Scientist: A phenylalanine stands out from one helix of our target, an MxaD family protein from Mycobacteriales, amid a largely nonpolar surface.

The target sequence is MPSLEAVDEAFLSSAPVRASHTISVPVSADTVWRELTNDTTLRWLAPGIKVVWGNPRSGVGAVRKIGPAVGPKVNEHYFLWEEGKRKAFYVTSVPVPVPGLRAFAEDYIVTPTDRGADFTWLWAIDGTGPIRNATPAVNAIVGFSMKRTQKYFEKLAASRV

The starting minibinder, 70 residues long, is MSEKIREEIKKIAKEFLEEVGPVLAKLLGISPEELKQIKKKILKEKNIERIAFSLFSPGPLVVFLKMKNR

The two are predicted to dock like this:
């Protein structure tokens, strides 16, 4: 499986391709965090996907594998973990080559608010060729994902009645 | 994989392709005609759950490039 470059917190602000979106959701910060760290996380984006948390399953050094139920998965290494508040990983390997991709990292920030929580999702990317011009595409991908994430948490809040 | 989950994935993939597809195609030098064919290939894929996952992780570039080269 193709490997990507290891990066750290500095990359989240220095990466040439970055896109960030924030949504406000009507569930508690603890609820958002639980949904981001459980065994079914992100299924509201990709139904039927499998998430495998390694050992350790939380904290700095945690590994997440995510992909189809059968077959190779994306491997993710967590280099930042503030329980209930923030987690960030870099991708260690992908199932197939992505031409020009050097590094790929994500940052998840959850903040309590009076009406529930804010969730910020940032993607940080570096590479060569078309990757260098990918900001509009990455912004569209994260924006689409966050629209669906907001609807998921709105539906979750409504079902608790 | 249940048929209900597959239909849900197809619905999400359609929305993704409509909203994000043109921007991603522009990045990759994919013509509107090529994008139309890639959309058809993606929605006909028997293992569409693999593709849907790829759309929400580092894989959208892989999916588009793989379908372009078929």
């Amino acid at each position: 499986m193709p490997s990507l470059e290891a990066v750290d917190e500095a990359f989240l602000s220095s990466a040439p391709v970055r896109a960030s979106h924030t949504i406000s959701v009507p569930v508690s910060a603890d609820t958002v965090w639980r949904e981001l760290t459980n065994d079914t996380t992100l299924r509201w984006l990709a139904p039927g996907i499998k998430v495998v948390w390694g050992n350790p399953r939380s904290g700095v050094g945690a590994v997440r594998k995510i992909g189809p139920a059968v077959g190779p998965k994306v491997n993710e290494h967590y280099f930042l973990w503030e329980e209930g508040k923030r987690k960030a990983f870099y991708v260690t390997s992908v199932p197939v080559p992505v031409p020009g991709l050097r590094a790929f990292a994500e940052d998840y920030i959850v903040t309590p608010t009076d009406r529930g929580a804010d969730f910020t999702w940032l993607w940080a990317i570096d590479g060569t060729g078309p990757i260098r011009n990918a900001t509009p595409a990455v912004n569209a991908i994260v924006g689409f994902s966050m629209k669906r994430t907001q609807k998921y948490f709105e539906k979750l809040a409504a079902s608790r009645v | 994989m249940s048929e209900k989950i597959r239909e849900e994935i197809k619905k999400i993939a359609k929305e993704f392709l409509e909203e994000v597809g043109p921007v991603l195609a522009k990045l990759l030098g994919i013509s509107p005609e090529e994008l139309k064919q890639i959309k058809k290939k993606i929605l006909k894929e028997k293992n569409i759950e693999r593709i849907a996952f790829s759309l929400f992780s580092p894989g959208p570039l892989v999916v588009f490039l793989k379908m372009k080269n078929r």

How do they meet?

Colleague: The binder's first helix lies across that residue, target Phe144, and reaches target Pro47. Its third and fourth helices cover neighboring strands and loops. All structures and binding changes here are computed, not measured.

Scientist: What does E15Q+F16V do to the first helix?

Colleague: It is predicted to weaken binding sharply. Binder Gln15 lacks the glutamate's salt bridge to target Arg148. Binder Val16 still touches target Phe144 but no longer reaches Ile141, as the phenylalanine does. Either loss could matter.

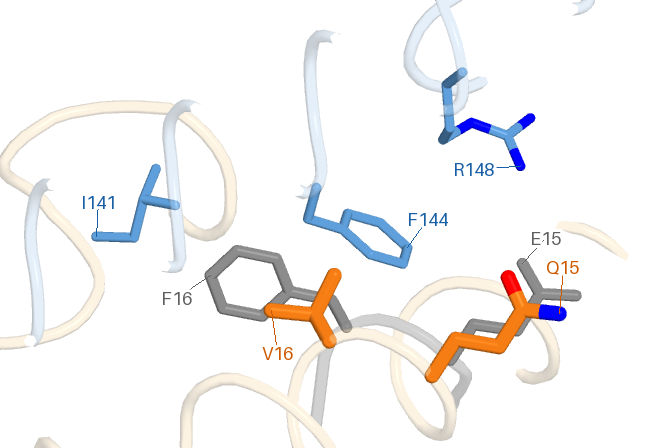
E15Q+F16V near target Ile141, Phe144 and Arg148, with old side chains gray, new ones orange and target residues blue. These views use one predicted model apiece and draw its polar contacts as dashes; the text goes by what most predictions agree on, which may be fewer bonds.

Scientist: And L24K+F56D?

Colleague: This candidate is predicted to diminish binding greatly. Binder position 24 only grazes the target either way. In the third helix, Phe56 rests against target Leu45, Ala46 and Phe144, and aspartate gives those contacts up. A charge probably suits that greasy patch poorly.

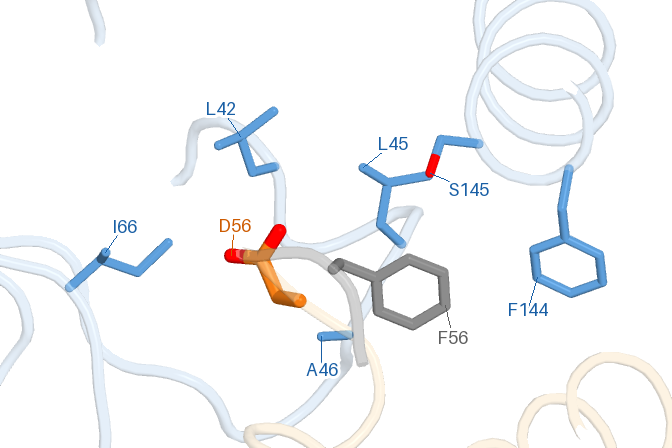
F56D beside target Leu45, Ala46 and Phe144.

Scientist: How does E15K+F53W fare?

Colleague: Predicted binding holds steady. Binder Trp53 keeps target Gly67, Pro68 and Val74, trading Ile49 and Ile66 for Pro95. Binder Lys15 loses the Arg148 salt bridge, which suggests that the bridge is dispensable and that F16V is the costlier edit in the first candidate.

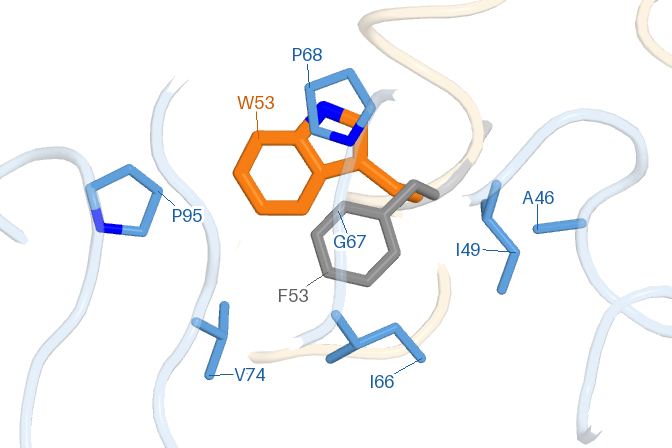
F53W with target Ile49, Ile66, Pro68, Val74 and Pro95.

Scientist: What about L27I+L65A?

Colleague: The pair is predicted to weaken binding. Binder Ile27, in the first helix, exchanges target Pro130 for Pro136 and Ala137. In the fourth, short Ala65 hardly reaches target Pro99, which the leucine covers. Altered packing at either spot could be responsible.

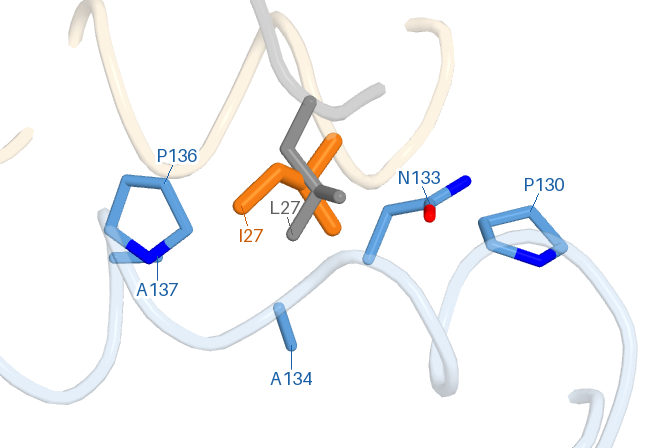
L27I among target Pro130, Asn133, Ala134, Pro136 and Ala137.

Scientist: What happens with R50Y+F53L in the third helix?

Colleague: That is predicted to diminish binding. Binder position 50 makes no lasting contact before or after, while Leu53 loses the phenylalanine's whole footprint on target Ile49, Ile66, Gly67, Pro68 and Val74. A broad ring seems to span this surface better.

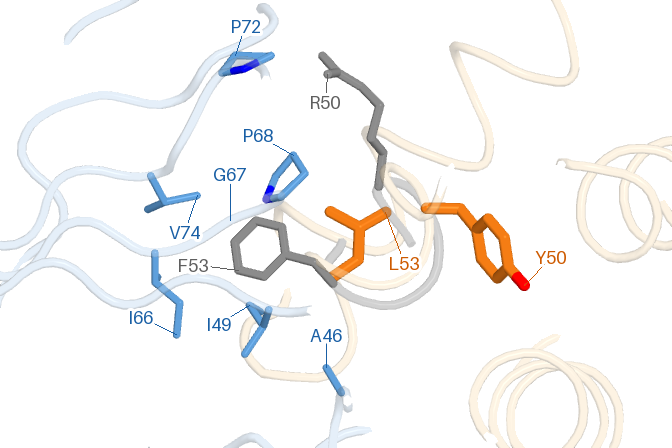
R50Y+F53L near target Ile49, Ile66, Pro68 and Val74.

Scientist: And F53W+F56W?

Colleague: Binding is predicted to stay about level. Binder Trp53 retains target Ile49, Gly67 and Pro68, and Trp56 retains Phe144 while leaving Leu45 and Ala46. The larger rings appear tolerated, but their bulk buys no wider contact.

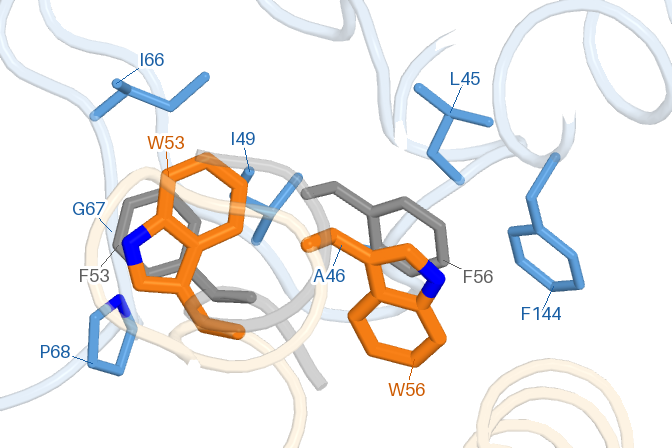
F53W+F56W with target Leu45, Ile49, Pro68 and Phe144.

Scientist: What comes of A52R+S57M?

Colleague: No clear change in binding is predicted. Both original side chains only brush the target. Binder Arg52 now lies along target Ala46, Gly48 and Ile49 and hydrogen-bonds to the Pro47 backbone. Loop residue Met57 reaches target Phe104, Trp123 and Ile141. Binder Phe53 and Phe56 shed some contacts, perhaps canceling those gains.

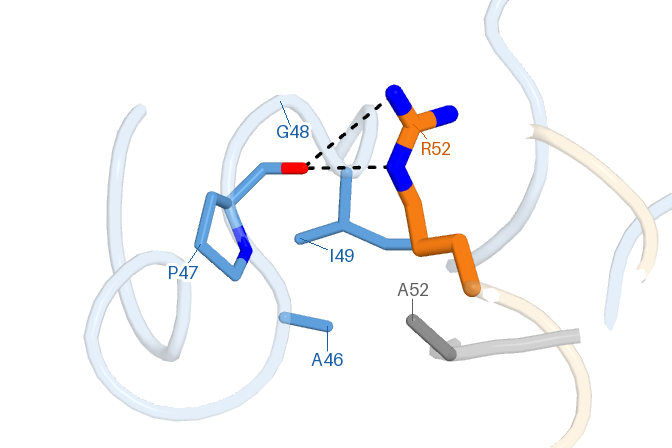
A52R beside target Ala46, Pro47, Gly48 and Ile49.

Scientist: How about R50V+P58F?

Colleague: Predicted binding is essentially unchanged. Binder position 50 stays clear of the target. In the loop, Phe58 keeps the proline's contacts with target Val74 and Val94 and swaps Phe104 for Val98, apparently an even nonpolar trade.

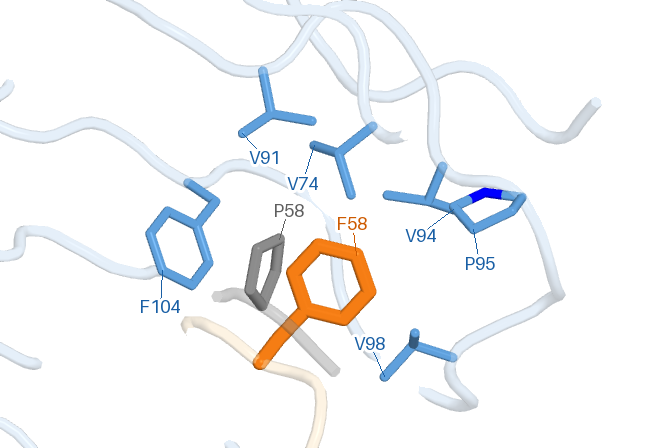
P58F among target Val74, Val94, Val98 and Phe104.

Scientist: What does I9W+V20E do?

Colleague: It is predicted to weaken binding severely. Binder Trp9 adds a hydrogen bond to the target Pro47 backbone, and Glu20 forms a salt bridge with target Lys147. But Glu20 abandons the valine's contacts with target Ile141 and Phe144, and the binder shifts position. The polar links likely cannot repay the lost nonpolar fit.

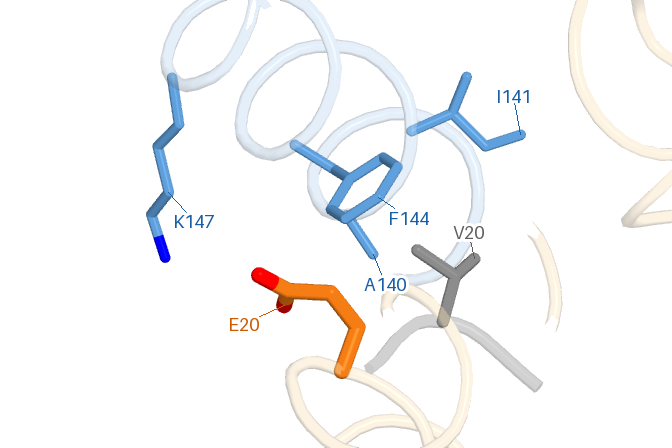
V20E near target Ala140, Ile141, Phe144 and Lys147.

Scientist: And I5V+V23W, in the same helix?

Colleague: These leave predicted binding much as it is. Binder Val5 touches target Pro47, as isoleucine does. Binder Trp23 adds target Ala140 to the valine's Pro136 and Ala137. Both spots seem to accept a change of nonpolar size.

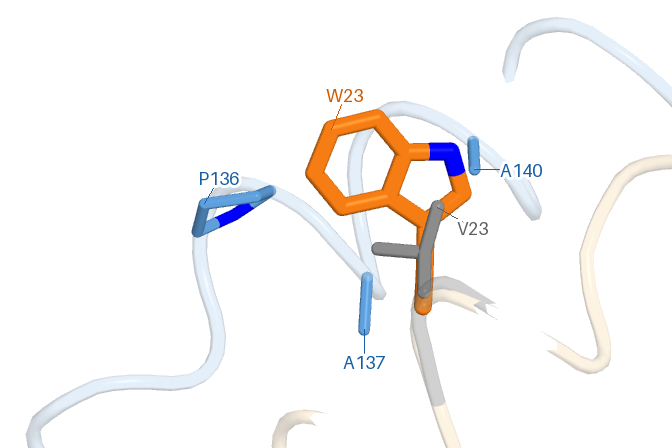
V23W against target Pro136, Ala137 and Ala140.

Scientist: What is the outcome for N47R+A52L?

Colleague: The pair is predicted to strengthen binding, and it becomes the running best. In a binder loop, Asn47 has no stable partner, whereas the longer Arg47 hydrogen-bonds to the backbone of target Val70. Binder Leu52 sits against target Ala46, which alanine only skims. Either gain may contribute.

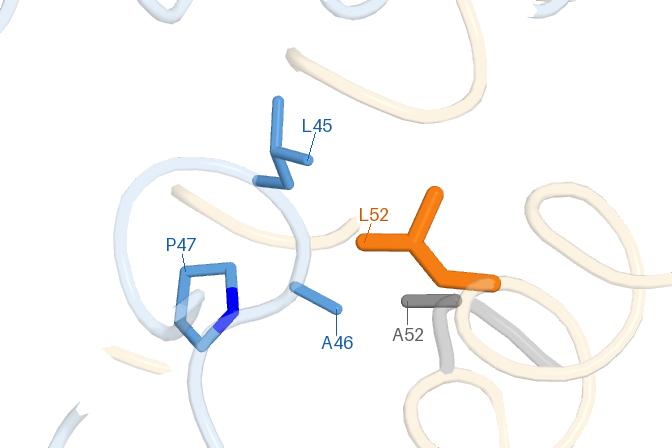
A52L beside target Leu45, Ala46 and Pro47.

Scientist: On that background, what about R50V+F56L?

Colleague: This is predicted to boost binding further, so both edits join the running best. Binder position 50 now touches target Pro68 as either arginine or valine. Binder Leu56 keeps target Leu45 and Phe144 and releases Ser145. A smaller nonpolar side chain may fit more comfortably, though the contacts show no obvious cause and neither edit appears alone.

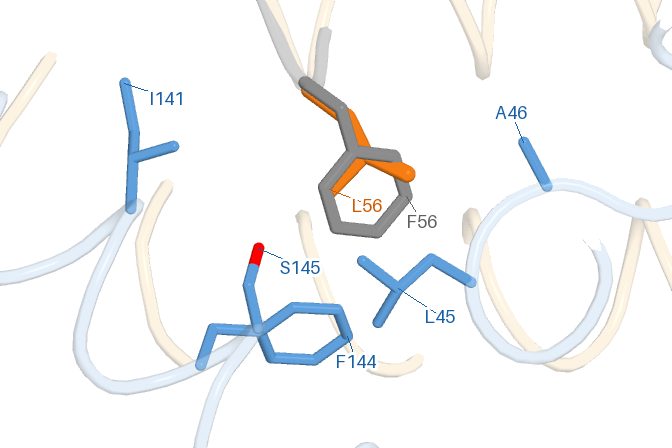
F56L with target Leu45, Phe144 and Ser145.

Scientist: What follows from E49D+V62E?

Colleague: Binding is predicted to be comparable to the running best. Binder position 49, in the third helix, remains at the fringe of target Pro68. In the fourth, Glu62 touches target Val96 instead of Val98. Its charged tip may be able to stay in water.

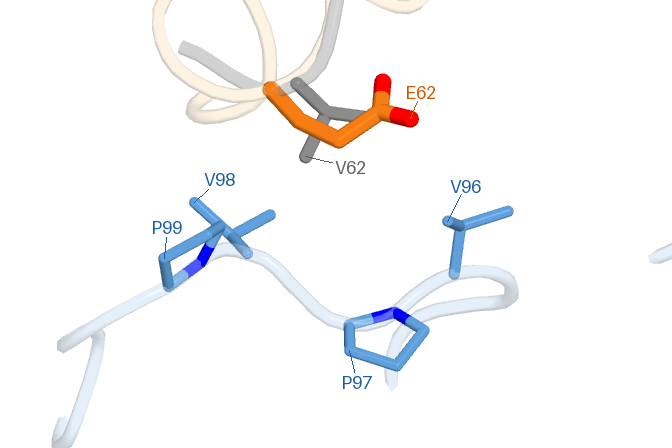
V62E along target Val96, Pro97, Val98 and Pro99.

Scientist: And I5T+K66V?

Colleague: That candidate is predicted to diminish binding drastically. Binder Thr5 still meets target Pro47, and fourth-helix position 66 has no persistent contact either way. Elsewhere, binder Leu56 loses target Phe144 and Phe53 loses Ile66. Threonine's polarity or less stable helices might be involved, but the edited residues' contacts don't explain the drop.

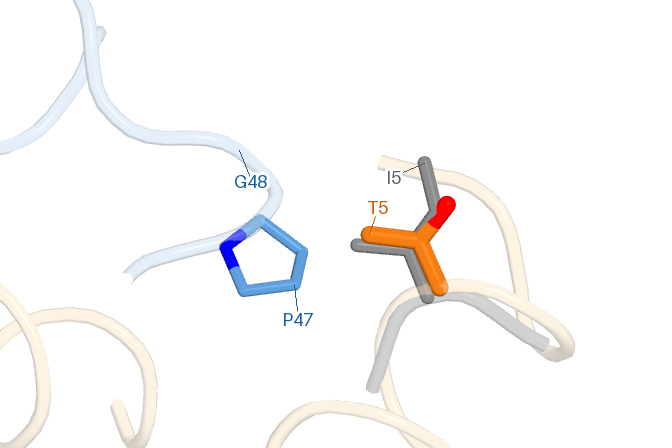
I5T near target Pro47 and Gly48.

Scientist: How does V62E+L65K compare?

Colleague: It makes no appreciable difference to predicted binding. Binder Glu62 keeps target Val98 and adds Pro99. Binder Leu65 is already off the target in the running best, and lysine stays off too, which probably explains why a charge is tolerated.

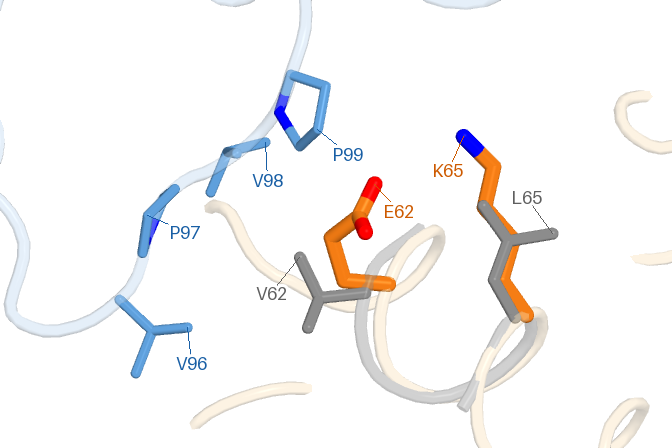
V62E+L65K beside target Val98 and Pro99.

Scientist: What about E19I+R47W?

Colleague: Together they are predicted to weaken binding substantially. Binder Ile19, in the first helix, still touches target Phe144 but cannot form the glutamate's salt bridge with Lys147. Binder Trp47 loses the hydrogen bond to target Val70, and binder Val20 and Leu56 slip off Phe144. Both polar links may help seat the binder, though their roles can't be separated.

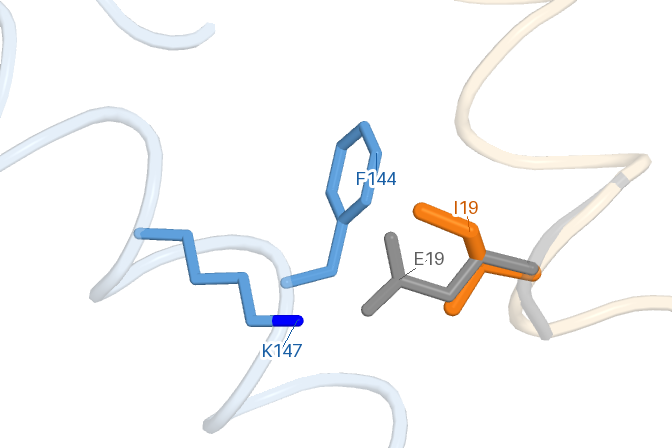
E19I with target Phe144 and Lys147.

Scientist: Which design comes out best overall?

Colleague: The one carrying N47R+R50V+A52L+F56L. It is predicted to bind far more strongly than the start, with a confidently modelled interface.

Its sequence is MSEKIREEIKKIAKEFLEEVGPVLAKLLGISPEELKQIKKKILKEKRIEVILFSLLSPGPLVVFLKMKNR

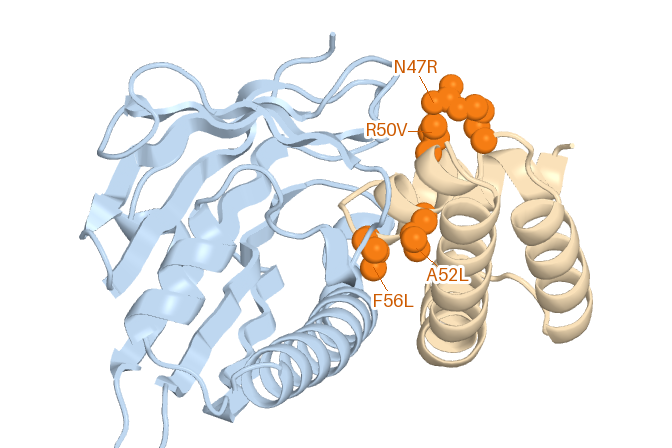
The whole final complex, with the target pale blue, the binder pale orange and side chains that differ from the start as orange spheres.

Scientist: So what does this target want from a binder?

Colleague: The predictions favor nonpolar cover around target Phe144 and Ile141: an aromatic ring at binder position 16, valine at 20 and leucine at 56. They also favor an aromatic at binder 53, over target Pro68 and Val74, and nonpolar side chains such as Ile5 against target Pro47. Binder Leu52 and Val50 belong to improving pairs, though their own shares are uncertain.

Around that core, it seems worth keeping binder Arg47 for the target Val70 backbone and Glu19 for target Lys147. Binder positions 15, 23, 58 and 62 look more forgiving. The predictions argue against acidic residues at binder 20 or 56, against shrinking the rings at 16 or 53, and against assuming that extra bulk or another contact means tighter binding.